Biochemist: The target is bacterial D-aminoacyl-tRNA deacylase: MRAVVQRVSRAEVRVEGERVARIGRGLLVLIGVSREDGEGDAVWLAEKLAGLRIFPDEAGKMGRSVLDVGGAVLTVSQFTLLGDCRKGRRPDFTGAAPAETALPLYERVNAHLREKGVRVETGVFGAHMDVELVNDGPVTLWLDSRV

The starting binder is a nanobody, numbered sequentially along its chain: QVQLVESGGGLVQAGGSLRLSCAASGRTFLIKTIGWFRQAQGKEREFVATIYRVVSIAYYTNSVKGRFTISRDDATNTVYLQMNSLKPEDTAIYYCAAQLYSSSGGEYSPSGYNYWGQGTQVTVSS

Structural biologist: Every structure and outcome here is computed, and none is confirmed by experiment.

Biochemist: Each round is compared with the reference, the best design so far. What happens with K32→L in the binder's CDR1 and Y52→G in CDR2?

Structural biologist: Predicted binding is reduced. Binder K32 forms a salt bridge with target E107, and Y52 rests against target L103 on the same helix. Leucine removes the charge and glycine the ring, and the variant has no reliable pose. Either loss could be responsible.

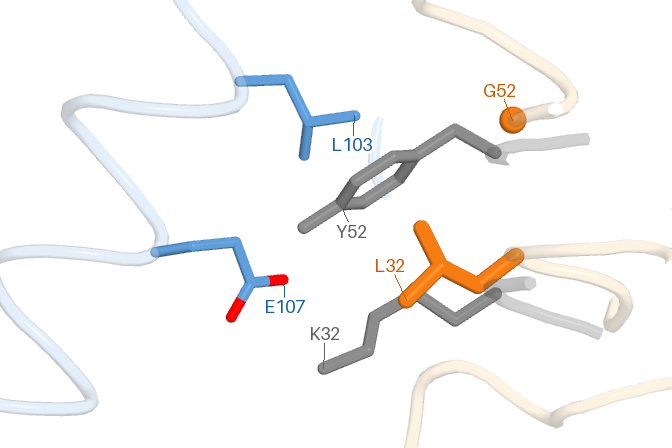
K32→L and Y52→G beside target L103 and E107, with old side chains gray, new ones orange and target residues blue. In every panel, a dashed line is a polar contact in that particular model; the discussion ignores those that don't recur across predictions.

Biochemist: What about R27→K in CDR1 with Y101→L in CDR3?

Structural biologist: Predicted binding is weaker. Binder R27 pairs with target E18, while Y101 lies against target V124. Lysine keeps the charge and leucine is hydrophobic, yet the complex becomes uncertain. Side-chain shape may matter at either position.

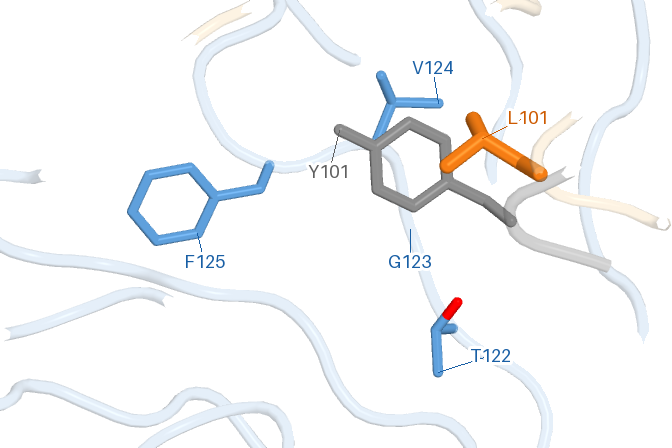
Y101→L beside target T122, G123, V124 and F125.

Biochemist: And Y101→F alone?

Structural biologist: Predicted binding is essentially unchanged, so the starting design remains the reference. Phenylalanine keeps the contact with target V124, reaches F125 and makes a backbone hydrogen bond to T122. Binder F29 also meets target E16. These additions bring no clear benefit, but the tyrosine hydroxyl appears dispensable.

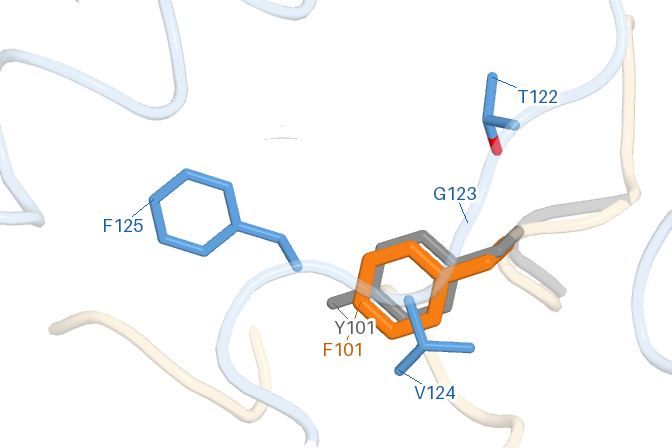
Y101→F with target residues T122 through F125.

Biochemist: How does K32→R fare with V55→H in CDR2?

Structural biologist: The pair reduces predicted binding, and no dependable pose emerges. Arginine could in principle preserve the salt bridge to target E107. Histidine puts a larger, polar ring where binder V55 touches target A99 and L103. That may suit a hydrophobic patch poorly, but the effects cannot be separated.

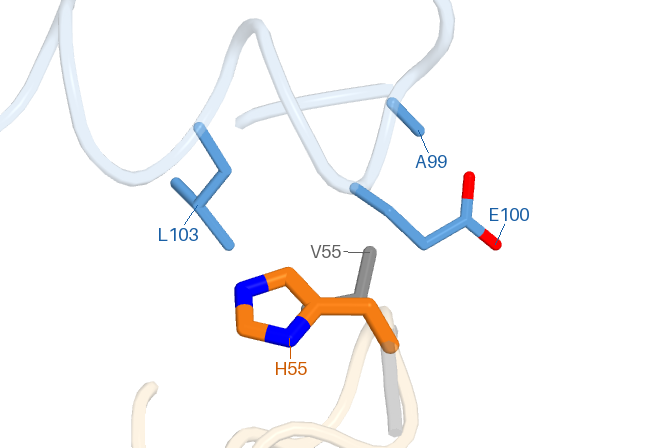
V55→H laid onto the earlier design's pose, near target A99, E100 and L103.

Biochemist: Suppose the edits are R27→N and Y101→D.

Structural biologist: Predicted binding is weaker, with the binder's placement unresolved. Asparagine cannot form a salt bridge with target E18, and aspartate replaces the ring against target V124 with a charge. Both are plausible penalties.

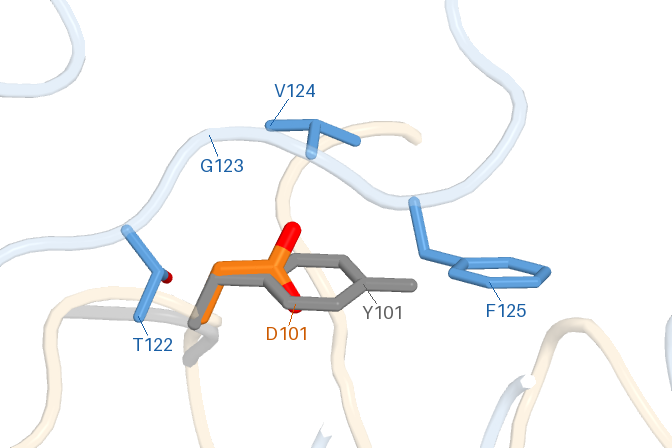
Y101→D laid onto the earlier design's pose, beside target T122 through F125.

Biochemist: What does R27→A do by itself?

Structural biologist: It reduces predicted binding. Alanine has neither the length nor the charge to pair with target E18, and the pose becomes unreliable. As a lone edit, it shows that the arginine matters in the model.

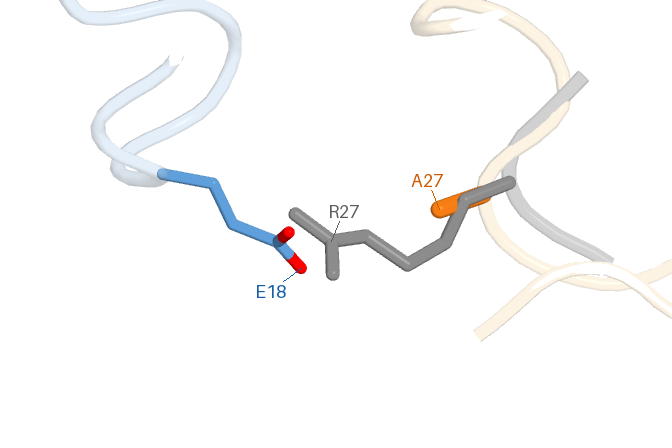
R27→A next to target E18.

Biochemist: And R27→Y?

Structural biologist: Predicted binding is again weaker, without a trustworthy pose. Tyrosine offers bulk and a hydrogen-bond donor but no positive charge. Taken with alanine, this suggests that target E18 needs a charged partner.

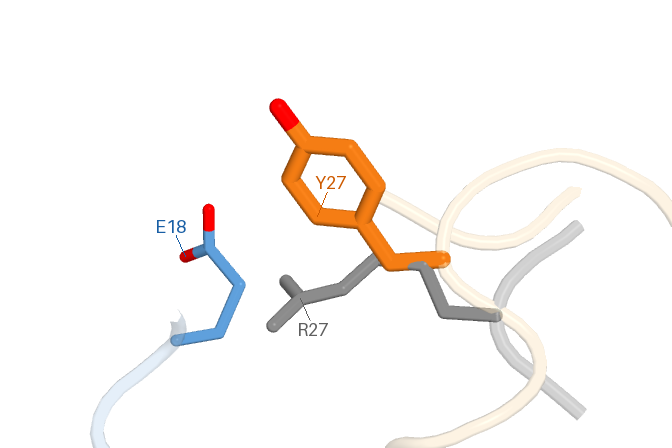
R27→Y next to target E18.

Biochemist: What comes of Y101→W?

Structural biologist: Predicted binding is greatly improved, and this becomes the reference. Tyrosine touches target V124, whereas tryptophan spans L103 on the helix and V124 and F125 in the loop, with a backbone hydrogen bond to T122. Binder S104 also settles against target R114. Phenylalanine reaches F125 and T122 without benefit, so the larger ring's reach to L103 is a likely explanation.

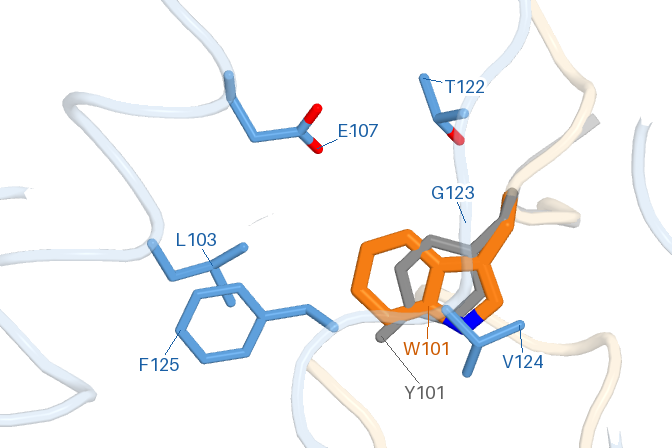
Y101→W among target L103, E107 and T122 through F125.

Biochemist: With W101 in place, what about L30→M in CDR1 and V55→Y?

Structural biologist: Predicted binding is much weaker. In the reference, binder L30 contacts target V20, and V55 fits against target A99 and L103. Methionine is more flexible and tyrosine far bulkier, so crowding at 55 is possible. With two edits and no settled pose, that remains a guess.

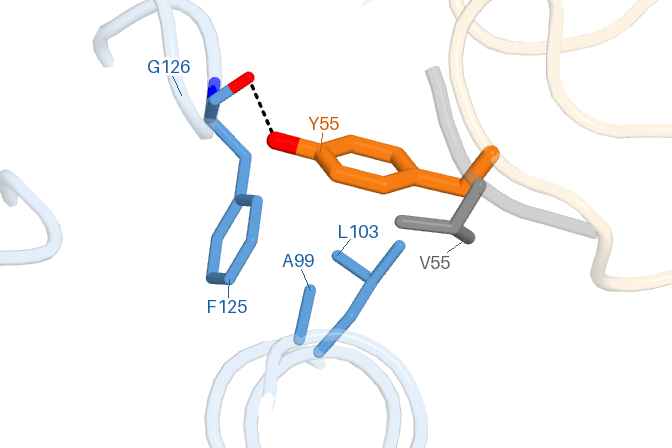
V55→Y near target A99, L103, F125 and G126.

Biochemist: Next, I57→V in CDR2 and S104→Q in CDR3?

Structural biologist: Predicted binding is improved, and both edits enter the reference. Serine only leans on target R114, while the longer glutamine hydrogen-bonds to it and to the backbone of target V120. Valine keeps isoleucine's contact with target E100 but gives up P104. Binder L30 also leaves target V20, and binder V55 leaves target L103. The hydrogen bonds may outweigh the lost packing, though this round cannot divide the credit.

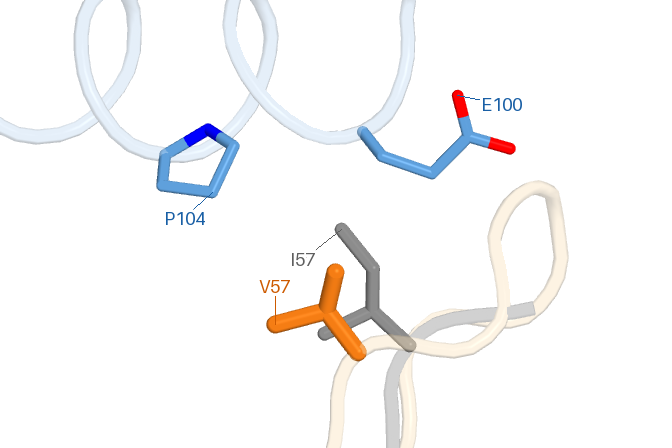
I57→V beside target E100 and P104.

Biochemist: What if W101→Y is made on that design?

Structural biologist: Predicted binding is reduced. Tyrosine holds target V124 and F125 but loses L103 and the hydrogen bond to T122. Binder L30 and V55 regain their lost contacts, and Q104 packs against target R114, apparently without compensating. This supports tryptophan's role in linking helix and loop.

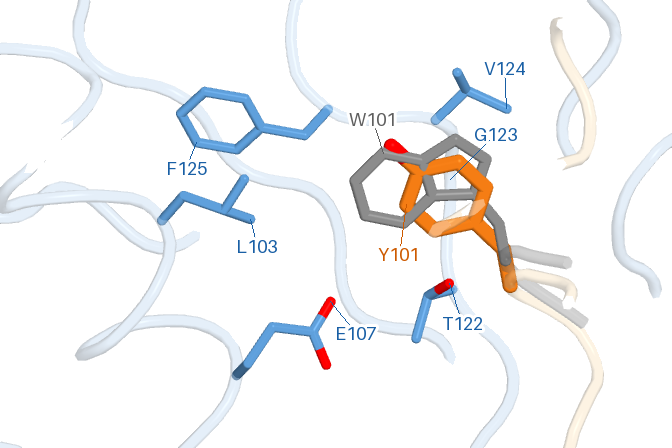
W101→Y among target L103, E107 and T122 through F125.

Biochemist: How about V57→D with S103→T in CDR3?

Structural biologist: Predicted binding is sharply reduced, and the pose is uncertain. Binder V57 sits against target E100, so aspartate would bring like charges together. Binder S103 only grazes target R114, and threonine adds a methyl group there. Repulsion is the more obvious suspect, but it is not isolated.

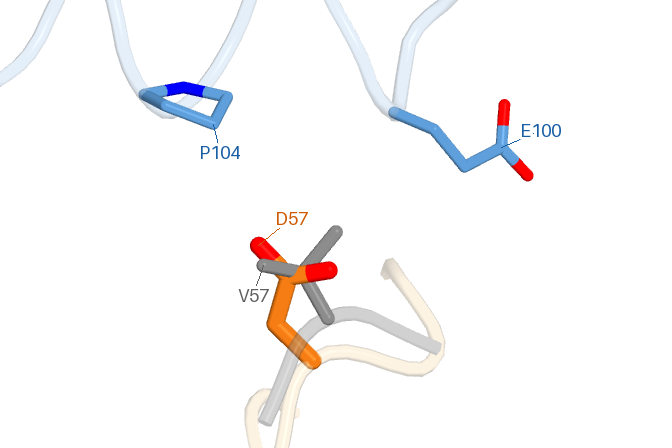
V57→D beside target E100 and P104.

Biochemist: And V57→I together with W101→Y?

Structural biologist: Predicted binding is much weaker. Isoleucine adds target P104 to its contact with E100, while tyrosine keeps target T122 and V124 but loses L103 and F125. Binder L30 and V55 recover contacts, and K32 stops packing against target E107. The drop exceeds that for W101→Y alone, suggesting that valine is preferable at 57 in this setting, even though isoleucine touches more.

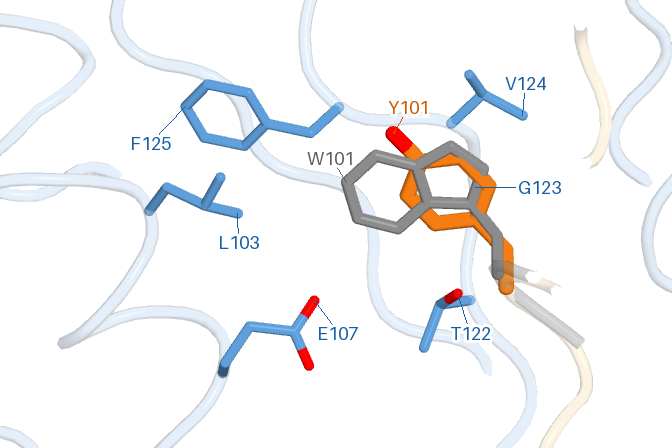
W101→Y with target L103, E107 and the T122 to F125 stretch.

Biochemist: What do Y52→W and Y59→K do, both in CDR2?

Structural biologist: They leave predicted binding far weaker. Tryptophan extends tyrosine's contact with target L103 to P104 and E107, while lysine loses Y59's faint touch on target P104. Binder V54 gains target F125 and V55 gains L103, but binder K32 and V57 lose their packing against target E107 and E100. The larger ring may displace its neighbors, though the lysine could also be responsible.

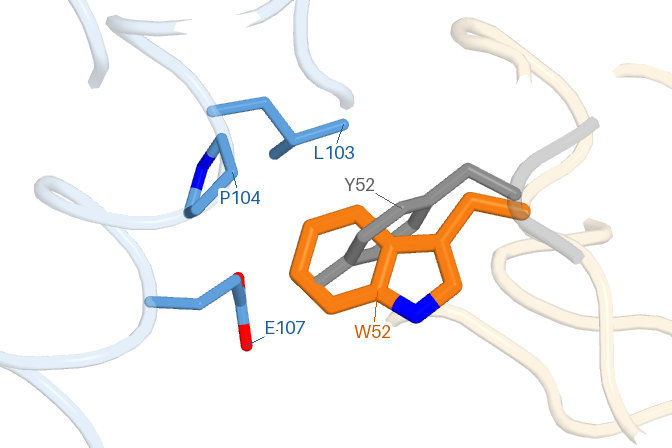
Y52→W against target L103, P104 and E107.

Biochemist: What about W101→Y with Y108→N, also in CDR3?

Structural biologist: Predicted binding is reduced. Tyrosine retains target T122, V124 and F125 but misses L103, while binder L30 returns to target V20. Neither residue at binder position 108 makes a lasting target contact. The result resembles W101→Y alone, so the smaller ring may suffice to explain it.

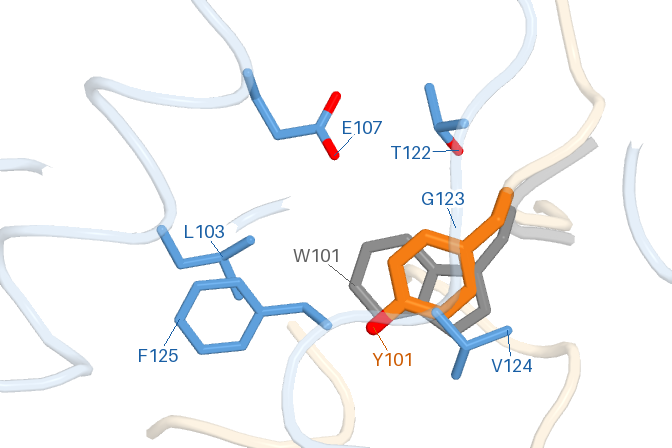
W101→Y near target L103, E107 and T122 through F125.

Biochemist: Now Y52→F, plus E107→P in the binder's own CDR3?

Structural biologist: Predicted binding is stronger, and both edits are carried into the reference. Phenylalanine keeps tyrosine's contact with target L103 and also lies against target E107. Binder position 107 has no persistent target contact before or after. Dropping the hydroxyl might ease packing, or proline might stiffen CDR3, but the contacts do not settle it.

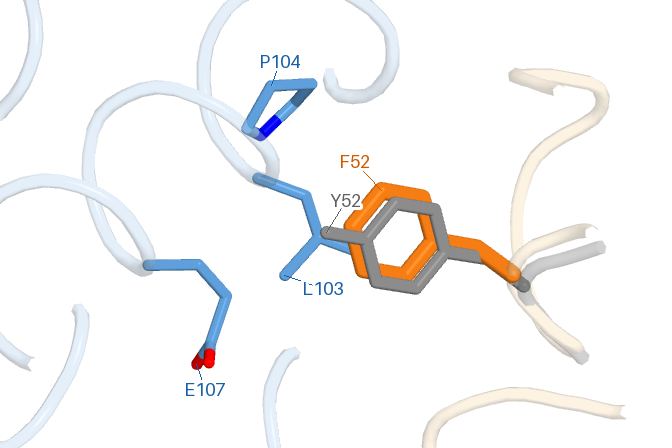
Y52→F against target L103, P104 and E107.

Biochemist: From there, what happens with F52→Y and W101→Y?

Structural biologist: Predicted binding is weaker. Binder Y52 touches target L103 and E107 just as phenylalanine does, so those contacts do not distinguish the rings. Binder Y101 keeps only target V124, and L30 regains target V20. Losing tryptophan could account for the decline, leaving the hydroxyl's effect at 52 unclear.

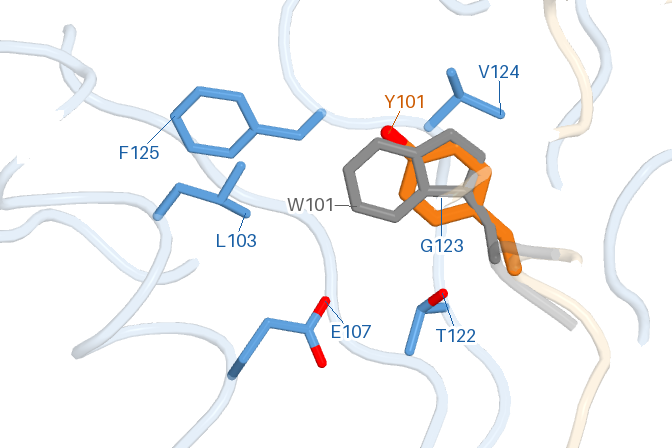
W101→Y alongside target L103, E107 and T122 through F125.

Biochemist: And W101→Y with Q104→S?

Structural biologist: Predicted binding is greatly reduced. Tyrosine contacts target V124 and F125 but loses L103 and T122. Serine merely brushes target R114, giving up glutamine's hydrogen bonds to it and to the V120 backbone. The loss is larger than in the rounds where W101→Y leaves both Q104 and V57 intact, which suggests that glutamine contributes in its own right.

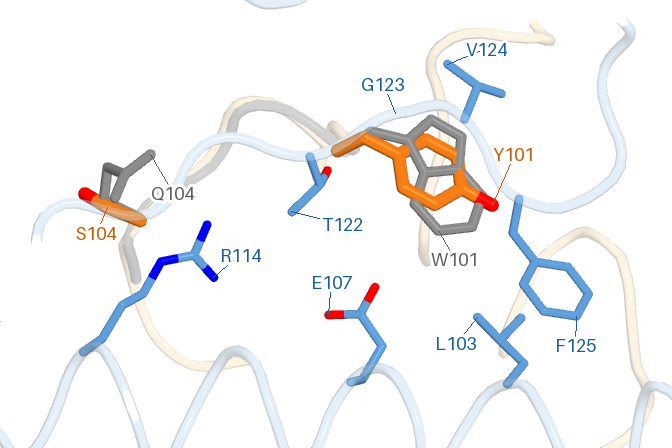
W101→Y and Q104→S with target L103, E107, R114 and T122 through F125.

Biochemist: Which design is best overall?

Structural biologist: The one carrying Y52→F, I57→V, Y101→W, S104→Q and E107→P. Its predicted binding is much stronger than the starting design's, and its interface is modelled with confidence.

Its sequence is: QVQLVESGGGLVQAGGSLRLSCAASGRTFLIKTIGWFRQAQGKEREFVATIFRVVSVAYYTNSVKGRFTISRDDATNTVYLQMNSLKPEDTAIYYCAAQLWSSQGGPYSPSGYNYWGQGTQVTVSS

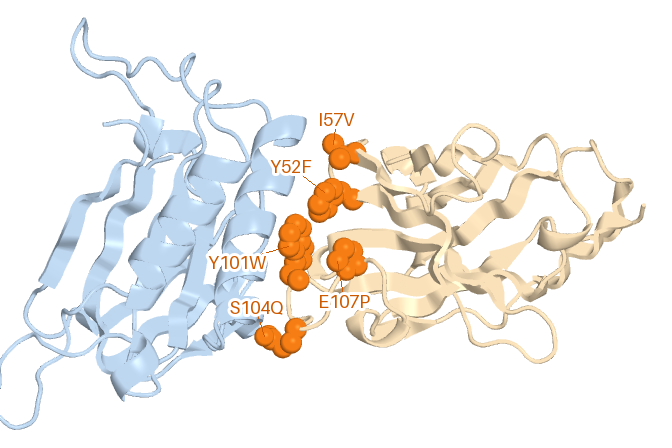
The whole final complex, with the target pale blue, the binder pale orange and side chains that differ from the start as orange spheres.

Biochemist: So what does this target want from a binder?

Structural biologist: Most clearly, the predictions favor tryptophan at binder position 101, bridging target L103, V124 and F125, with a backbone hydrogen bond to T122. Nearby, they favor glutamine at 104, long and polar enough to reach target R114 and the V120 backbone.

Along the target's helix, they favor a modest aromatic ring at binder 52, against target L103 and E107, and small hydrophobic residues at 55 and 57. In the final model, binder V55 meets target A99 and E100, and V57 meets E100 and P104. Proline at binder 107 accompanies a gain, but its own role is unresolved.

In CDR1, the favored design keeps F29 against target V15, and positive charges at R27 and K32 for target E18 and E107, although K32 also sits near the like charge of target R114.

The predictions argue against uncharged replacements at binder 27 and smaller side chains at 101. On weaker evidence from paired edits, they also discourage replacing K32, bulky rings at 55, glycine or tryptophan at 52, and an acid at 57 facing target E100. Extra contacts alone do not reliably improve predicted binding.